The target is the ribonuclease P protein component from Chloroflexota.

Target sequence: MQSRFRLSEDKRFAEIHREGLSVANRLLVVRVLQNGLSHNRYAFMVSKRLGNAVTRNKIRRRLREVVRNTRVTTGWDAVFIVRKGAEFADFTALRQSAQNVLDRANILDEHSEKETL

Starting nanobody, numbered sequentially along the chain: QVQLVESGGGLVQAGGSLRLSCAASGYTRIIQSFGWFRQAPGKEREGVAAMGYGGRRALYADSVKGRFTISRDKGKNTVYLQMDSLKPEDTATYYCAAGIFALNPDKFTHWGQGTQVTVSS

Structure prediction before any mutation:
């Protein structure tokens, strides 16, 4: 994921926490807030209690792959907070969890494929 | 600080069509969903249609399914209600609103001033 699509500012994280919409399921919480840019930015918060650096980076890589392949409408910052249990989830479960919270946050594009009808 | 302005209301014969528009301005970064509501004299305000910000999710009241379509233009920051096959019972003041994805007016925190739609028989 290119660096311009990554959230890195402490001020912005605080703003998203304070003002963003929060949606959760068993594996993930997502907090979303409009950014006024022509692109989306993502952060993936993976606690050290979920595993060593290899495990945590594997979770981050998988979630980056999911958001790269998900049609999220432009102009949003999204912070994923990974919950306990995600370290044991396979890629399909993480993808479904991420797409579920993004859909319930109402930021999926009208052309996004639905998980169910 | 969200401002919502409806337009496109008017008088139309039964069976006709109208397209309502709602322009959103101000502090729009917290908008999660748009809704269209209507209120006839002596009746409670009722949900007509709602759309999630991204456009994937839409809801419709049973009384308007198949006749009304909610849509939006992100470039113009505008949401629309296309109303086809209009009936006299569709006569009401129509309101645009911003809030949480639902047809329940209690989930919406920002409201337009309304635009009148009158359907003559």
């Amino acid at each position: 994921m290119q660096s311009r699509f990554r959230l890195s500012e402490d001020k912005r994280f605080a703003e998203i926490h304070r003002e963003g919409l929060s949606v959760a399921n068993r594996l993930l919480v997502v907090r979303v807030l409009q950014n006024g840019l022509s692109h989306n930015r993502y952060a993936f918060m993976v606690s050290k209690r979920l595993g060593n650096a290899v495990t945590r980076n594997k979770i981050r890589r998988r979630l980056r792959e999911v958001v790269r392949n998900t049609r999220v409408t432009t102009g949003w910052d999204a912070v994923f907070i990974v919950r306990k249990g995600a370290e044991f989830a396979d890629f399909t479960a993480l993808r479904q969890s991420a797409q579920n919270v993004l859909d319930r946050a109402n930021i999926l594009d009208e052309h996004s494929e639905k998980e169910t009808l | 600080q969200v401002q919502l302005v409806e337009s496109g209301g008017g008088l139309v014969q039964a069976g006709g069509s109208l397209r309502l528009s709602c322009a959103a301005s101000g502090y729009t970064r917290i908008i999660q969903s748009f809704g269209w509501f209507r209120q006839a004299p002596g009746k409670e305000r009722e949900g007509v249609a709602a759309m999630g910000y991204g456009g994937r999710r839409a809801l419709y009241a049973d009384s308007v399914k198949g006749r009304f379509t909610i849509s939006r233009d992100k470039g113009k920051n505008t949401v629309y209600l296309q109303m086809d096959s209009l009936k006299p019972e569709d006569t009401a003041t129509y309101y645009c609103a911003a809030g949480i994805f639902a047809l329940n007016p209690d989930k919406f925190t920002h409201w337009g001033q309304g635009t009148q739609v009158t359907v003559s028989s």

All structures and binding effects described here are predicted by computation, and none has been measured.

Trial 1 changes the binder's tyrosine 53 to leucine and arginine 57 to serine, both in CDR2. The variant is predicted to bind far more weakly than the starting design, which remains the reference. Tyr53 lies against target Gln34, Thr73 and Trp76 and hydrogen-bonds to Gln34, while Arg57 touches target Asp103 and bonds to Asn106. The shorter replacements cannot be placed reliably, perhaps because both give up reach.

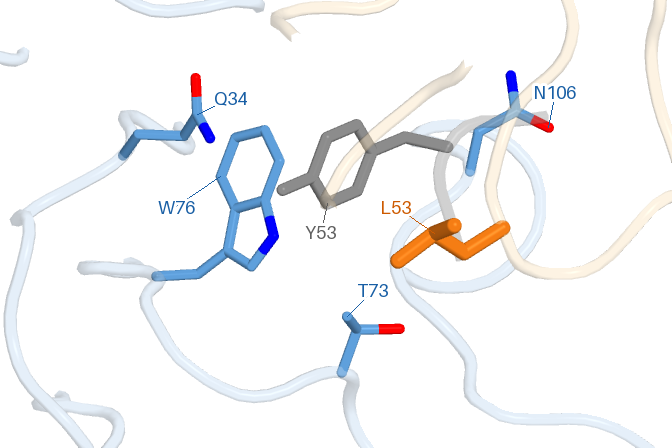
Tyrosine 53 to leucine near target Gln34, Thr73, Trp76 and Asn106, with the old side chain gray, the new one orange and target residues blue. In every panel, a dashed line is a polar contact in that particular model; a bond that most other predictions lack is treated as absent in the text.

Trial 2 pairs glycine 55 to tyrosine with arginine 57 to serine, and is predicted to be strongly deleterious. Binder Gly55 only grazes target Leu108 and Glu110. A ring may crowd this part of CDR2, but the binding mode becomes uncertain and the loss of Arg57 could equally be responsible.

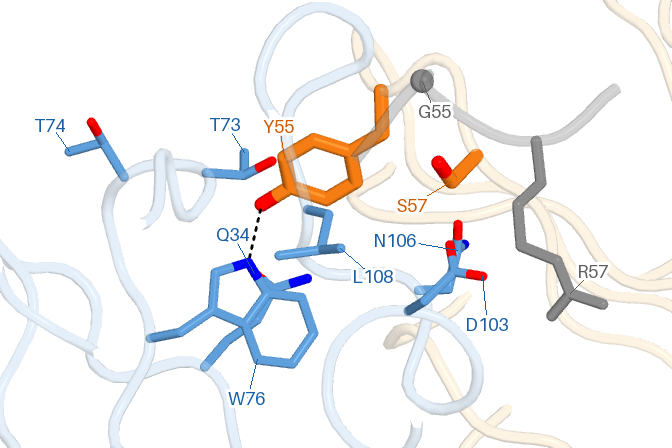
Glycine 55 to tyrosine and arginine 57 to serine, with target Trp76, Asp103, Asn106 and Leu108.

In trial 3, arginine 56 to glutamate and phenylalanine 101 to threonine give much weaker predicted binding. Binder Arg56 forms a salt bridge with target Asp103 and extends along Leu108, Ser112 and Lys114, whereas Phe101 in CDR3 just brushes target Asn106. No dependable complex emerges, plausibly because glutamate brings a negative charge to an acidic patch.

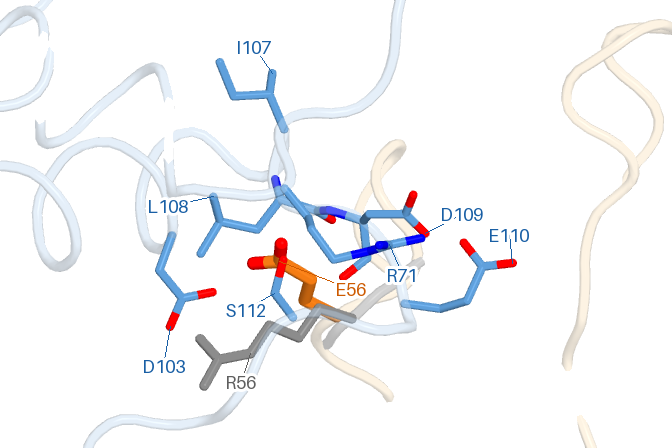
Arginine 56 to glutamate, overlaid on the reference pose by target Asp103, Asp109 and Glu110.

Trial 4 substitutes glutamine 32 to phenylalanine in CDR1 and threonine 109 to histidine in CDR3. The pair is predicted to bind far more weakly. Binder Gln32 rests on target Leu21, and Thr109 has no lasting contact. A ring beside leucine seems chemically reasonable, so these contacts do not explain why the variant finds no reliable placement.

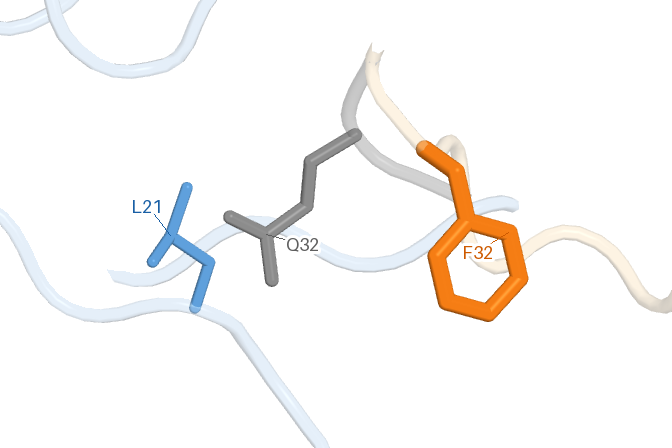
Glutamine 32 to phenylalanine, overlaid on the reference pose by target Leu21.

Trial 5, glutamine 32 to tyrosine with serine 33 to alanine, is predicted to bind far more tightly and becomes the reference. Where glutamine reached only target Leu21, Tyr32 nestles against target Leu21, Val32 and Trp76 and hydrogen-bonds to the backbone of the first two. Binder Ala33 gives up serine's faint touch on target Asn106. Elsewhere, binder Tyr27 gains contact with target Gln34 and Phe101 with Asn106, while binder Thr28 loses its bond to Gln34. A hydrophobic ring with a polar tip probably suits this site, although neither substitution is tested alone.

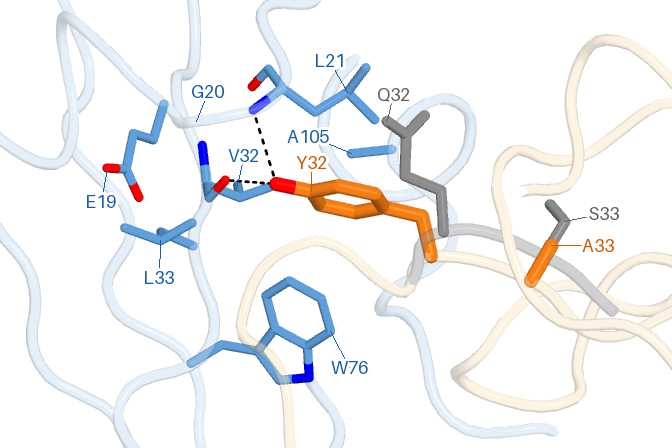
Glutamine 32 to tyrosine and serine 33 to alanine, with target Leu21, Val32, Leu33 and Trp76.

Trial 6 takes both tyrosine 27 and tyrosine 32 to leucine, with a strongly deleterious predicted effect. Binder Tyr27 lies on target Gln34 and Gly36 and, like Tyr32, bonds to the target backbone. Leucine has neither a flat ring nor a hydroxyl, which may be why the complex is no longer well defined.

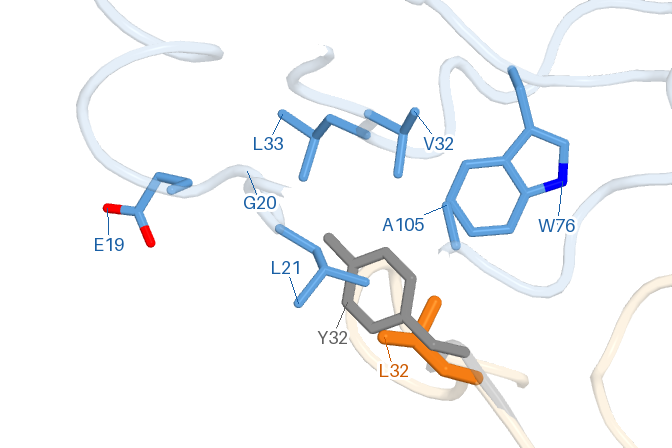
Tyrosine 32 to leucine beside target Leu21, Val32 and Trp76.

Trial 7 introduces arginine 29 to proline and phenylalanine 34 to tyrosine in CDR1. This is predicted to be beneficial, and both enter the reference. Binder Arg29 made salt bridges with target Glu15 and Glu19 but also sat near the like-charged Arg12. Pro29 keeps the contact with target Leu33, adds Gln34, and accepts a backbone hydrogen bond from Gln34. Binder residue 34 makes no steady contact in either form, while Arg56 now also touches target Asp109 and Glu110. A stiffer, closer-fitting loop may be worth more than the salt bridges.

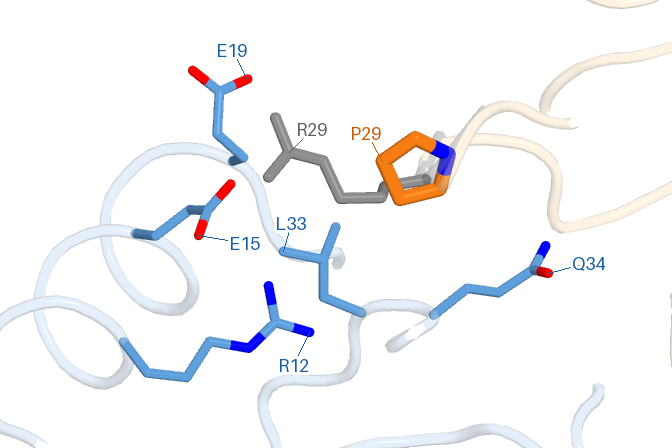
Arginine 29 to proline, with target Arg12, Glu15, Glu19, Leu33 and Gln34.

With isoleucine 31 to histidine and arginine 57 to tyrosine, trial 8 is predicted to bind much more weakly. The backbone of binder Ile31 bonds to target Gln34, and Arg57 now lies on target Asp103 and bonds to the Arg104 backbone. The new rings might disturb either arrangement, but the model is too uncertain to say which.

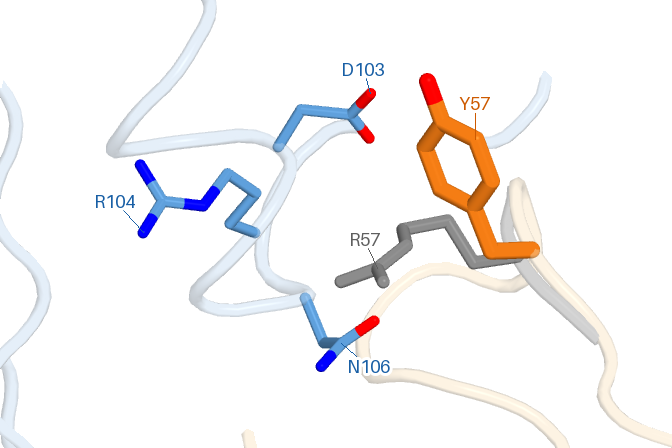
Arginine 57 to tyrosine, overlaid on the reference pose by target Asp103, Arg104 and Asn106.

Trial 9 changes glycine 54 to arginine and glycine 55 to serine, and predicted binding is far weaker. Binder Gly54 makes backbone-to-backbone hydrogen bonds with target Asn106 and Glu110. Such a close approach probably leaves little room for a side chain, and the variant has no settled position on the target.

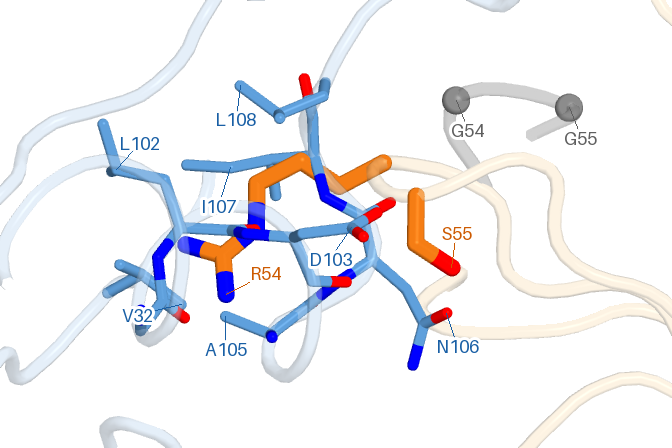
Glycine 54 to arginine and glycine 55 to serine, overlaid on the reference pose by target Asp103, Asn106 and Leu108.

Trial 10, glycine 54 to lysine with arginine 57 to leucine, is predicted to be strongly deleterious. Lysine adds bulk where the backbones meet, and leucine cannot reproduce arginine's bond to target Arg104. Either could account for the lack of a trustworthy complex.

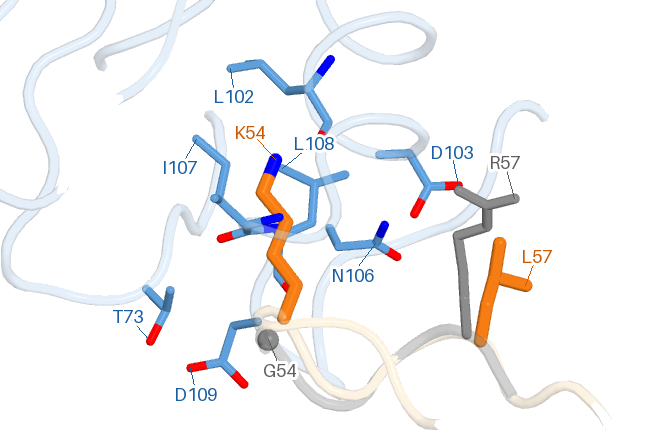
Glycine 54 to lysine and arginine 57 to leucine, overlaid on the reference pose by target Asp103, Asn106 and Leu108.

In trial 11, tyrosine 32 to asparagine accompanies glycine 54 to tyrosine. Binding is predicted to be much weaker. Asparagine is likely too small to cover target Leu21, Val32 and Trp76, and tyrosine too large for the approach to target Asn106, though the resulting geometry is unresolved.

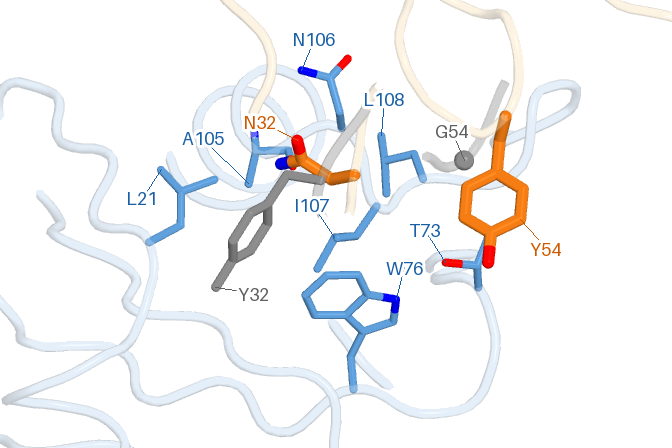
Tyrosine 32 to asparagine and glycine 54 to tyrosine, with target Leu21, Trp76 and Asn106.

Trial 12 combines tyrosine 32 to valine with arginine 57 to aspartate and is predicted to bind far more weakly. Valine is hydrophobic but cannot make tyrosine's side-chain bonds to the target backbone, and aspartate would face target Asp103. With no reliable arrangement to inspect, both remain suspects.

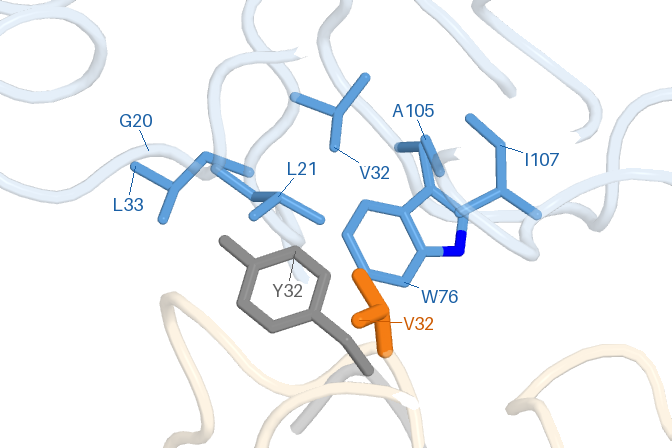
Tyrosine 32 to valine beside target Leu21, Val32 and Trp76.

Trial 13 makes tyrosine 27 to phenylalanine and arginine 56 to asparagine, a combination predicted to be deleterious. Binder Phe27 still lies on target Gln34 and Gly36 but loses the hydrogen bonds to their backbone. Asn56 hydrogen-bonds to target Asp103 and touches Asn106 and Leu108, but no longer reaches Asp109, Glu110 or Ser112. Binder Arg57 takes over the salt bridge to Asp103 while releasing target Arg104, and Gly54 loses its bond to target Glu110. The replacement bridge apparently does not cover these losses.

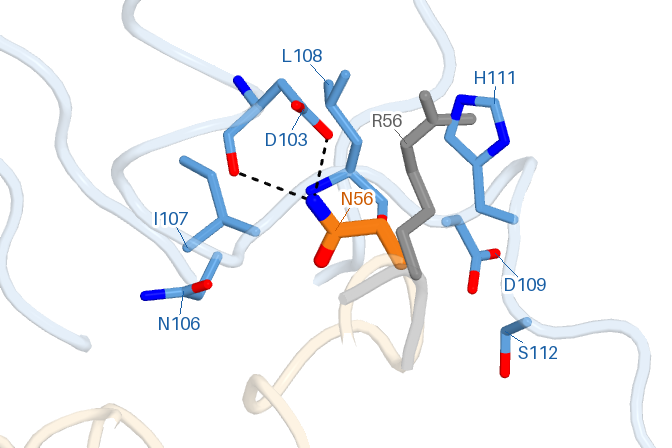
Arginine 56 to asparagine, with target Asp103, Asn106, Leu108 and Ser112.

Trial 14, tyrosine 27 to tryptophan with isoleucine 30 to threonine, is predicted to bind more tightly and is carried forward as the reference. Binder Trp27 spreads over target Gln34, Asn35 and Gly36, trading tyrosine's bonds to the backbone for a hydrogen bond to Gln34. Thr30, like isoleucine, only skims target Glu19 and Leu33, and framework Lys74 loses a salt bridge to target Asp109. The broader ring is a plausible source of the gain, though the two substitutions are not separated.

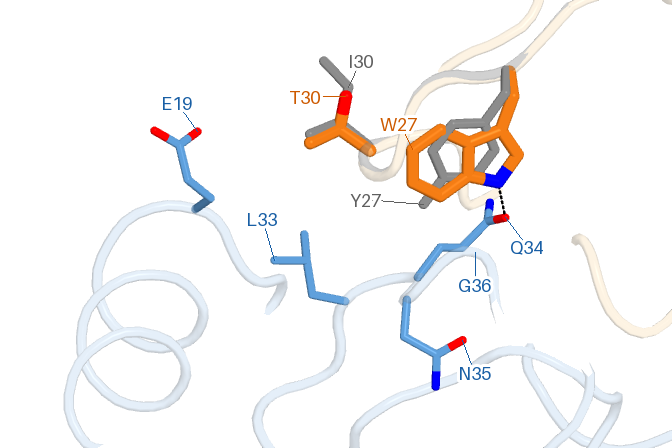
Tyrosine 27 to tryptophan and isoleucine 30 to threonine, with target Glu19, Leu33, Gln34, Asn35 and Gly36.

For trial 15, tyrosine 53 to proline and arginine 56 to phenylalanine, the prediction is much weaker binding. Binder Tyr53 lies against target Gln34 and Trp76 and pairs its backbone with Asn106. Proline could distort that pairing, and phenylalanine cannot form a salt bridge with target Asp103. The variant cannot be positioned with confidence.

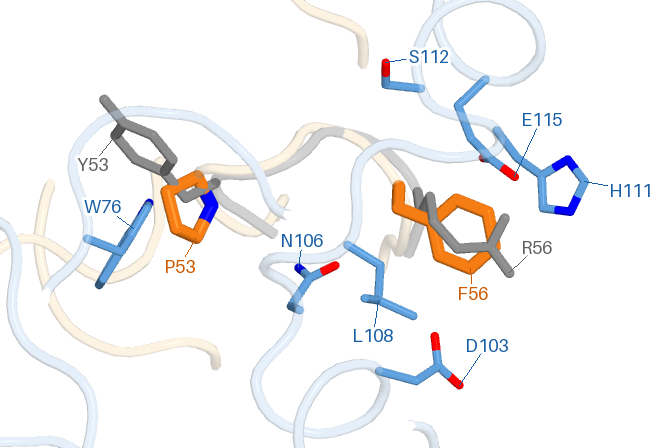
Tyrosine 53 to proline and arginine 56 to phenylalanine, with target Trp76, Asp103, Asn106 and Leu108.

Trial 16 changes tyrosine 53 to leucine and arginine 56 to lysine, and is predicted to be strongly deleterious. Binder Leu53 retains target Trp76 but loses Gln34 and the backbone bond to Asn106. Lys56 touches target Leu108 and Glu110 without bridging to Asp103 or bonding to Ser112. Binder Arg57 again swaps its Arg104 bond for a bridge to Asp103, and binder Thr28 and Lys74 regain their links to target Gln34 and Asp109. Preserving hydrophobicity at 53 and charge at 56 seems insufficient without the original shapes.

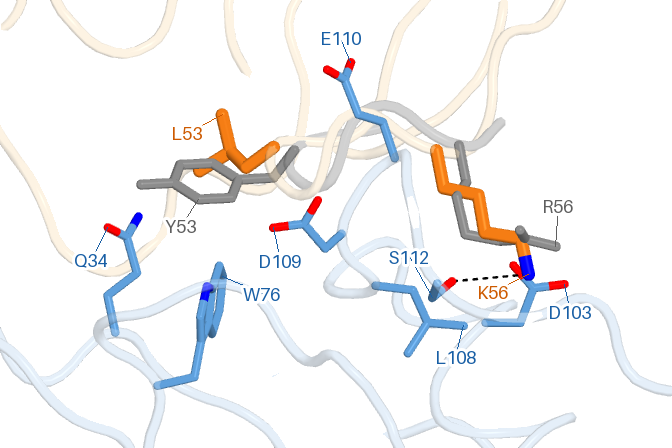
Tyrosine 53 to leucine and arginine 56 to lysine, with target Gln34, Trp76, Asp103 and Glu110.

In trial 17, threonine 30 to glutamine and arginine 57 to aspartate are predicted to weaken binding. Binder Gln30 gains hydrogen bonds to the side chain and backbone of target Glu19. Asp57, however, loses arginine's hold on target Asp103 and Arg104 and sits close to the like-charged Asp103, which probably outweighs that gain. The complex stays defined here, suggesting that Asp57 alone does not explain the larger loss in trial 12.

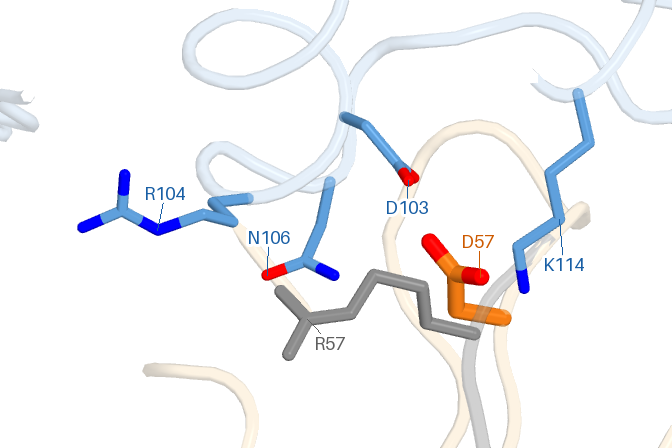
Arginine 57 to aspartate near target Asp103, Arg104 and Asn106.

The best design overall is that of trial 14, carrying Trp27, Pro29, Thr30, Tyr32, Ala33 and Tyr34. It has a confidently modelled interface and is predicted to bind far more tightly than the starting nanobody.

Final sequence: QVQLVESGGGLVQAGGSLRLSCAASGWTPTIYAYGWFRQAPGKEREGVAAMGYGGRRALYADSVKGRFTISRDKGKNTVYLQMDSLKPEDTATYYCAAGIFALNPDKFTHWGQGTQVTVSS

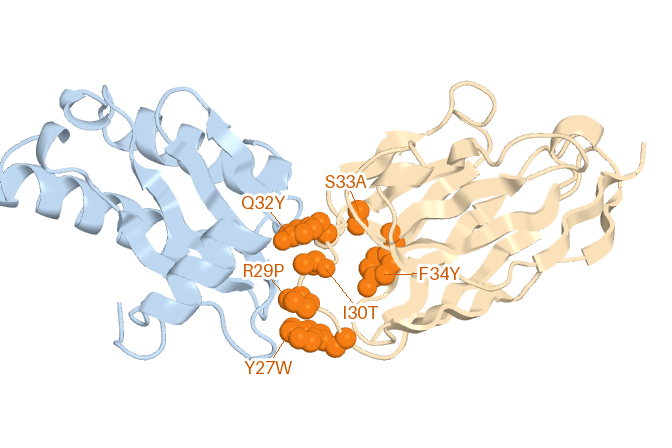
The final complex, with the target pale blue, the binder pale orange and side chains that differ from the start as orange spheres.

The predictions favor an interface carried by CDR1 and CDR2, with the caution that every substitution is tested in a pair. In CDR1, they favor a broad, hydrogen-bonding ring at 27 over target Gln34 to Gly36, proline at 29 against target Leu33 and Gln34, and tyrosine at 32 to cover target Leu21, Val32 and Trp76 while bonding to the backbone. In CDR2, they favor keeping tyrosine at 53 against target Gln34 and Trp76, glycines at 54 and 55 for a close backbone approach, and arginines at 56 and 57 around target Asp103. They disfavor replacing the rings at 27, 32 and 53 with smaller side chains, adding bulk at 54, and putting negative charge at 56 or 57.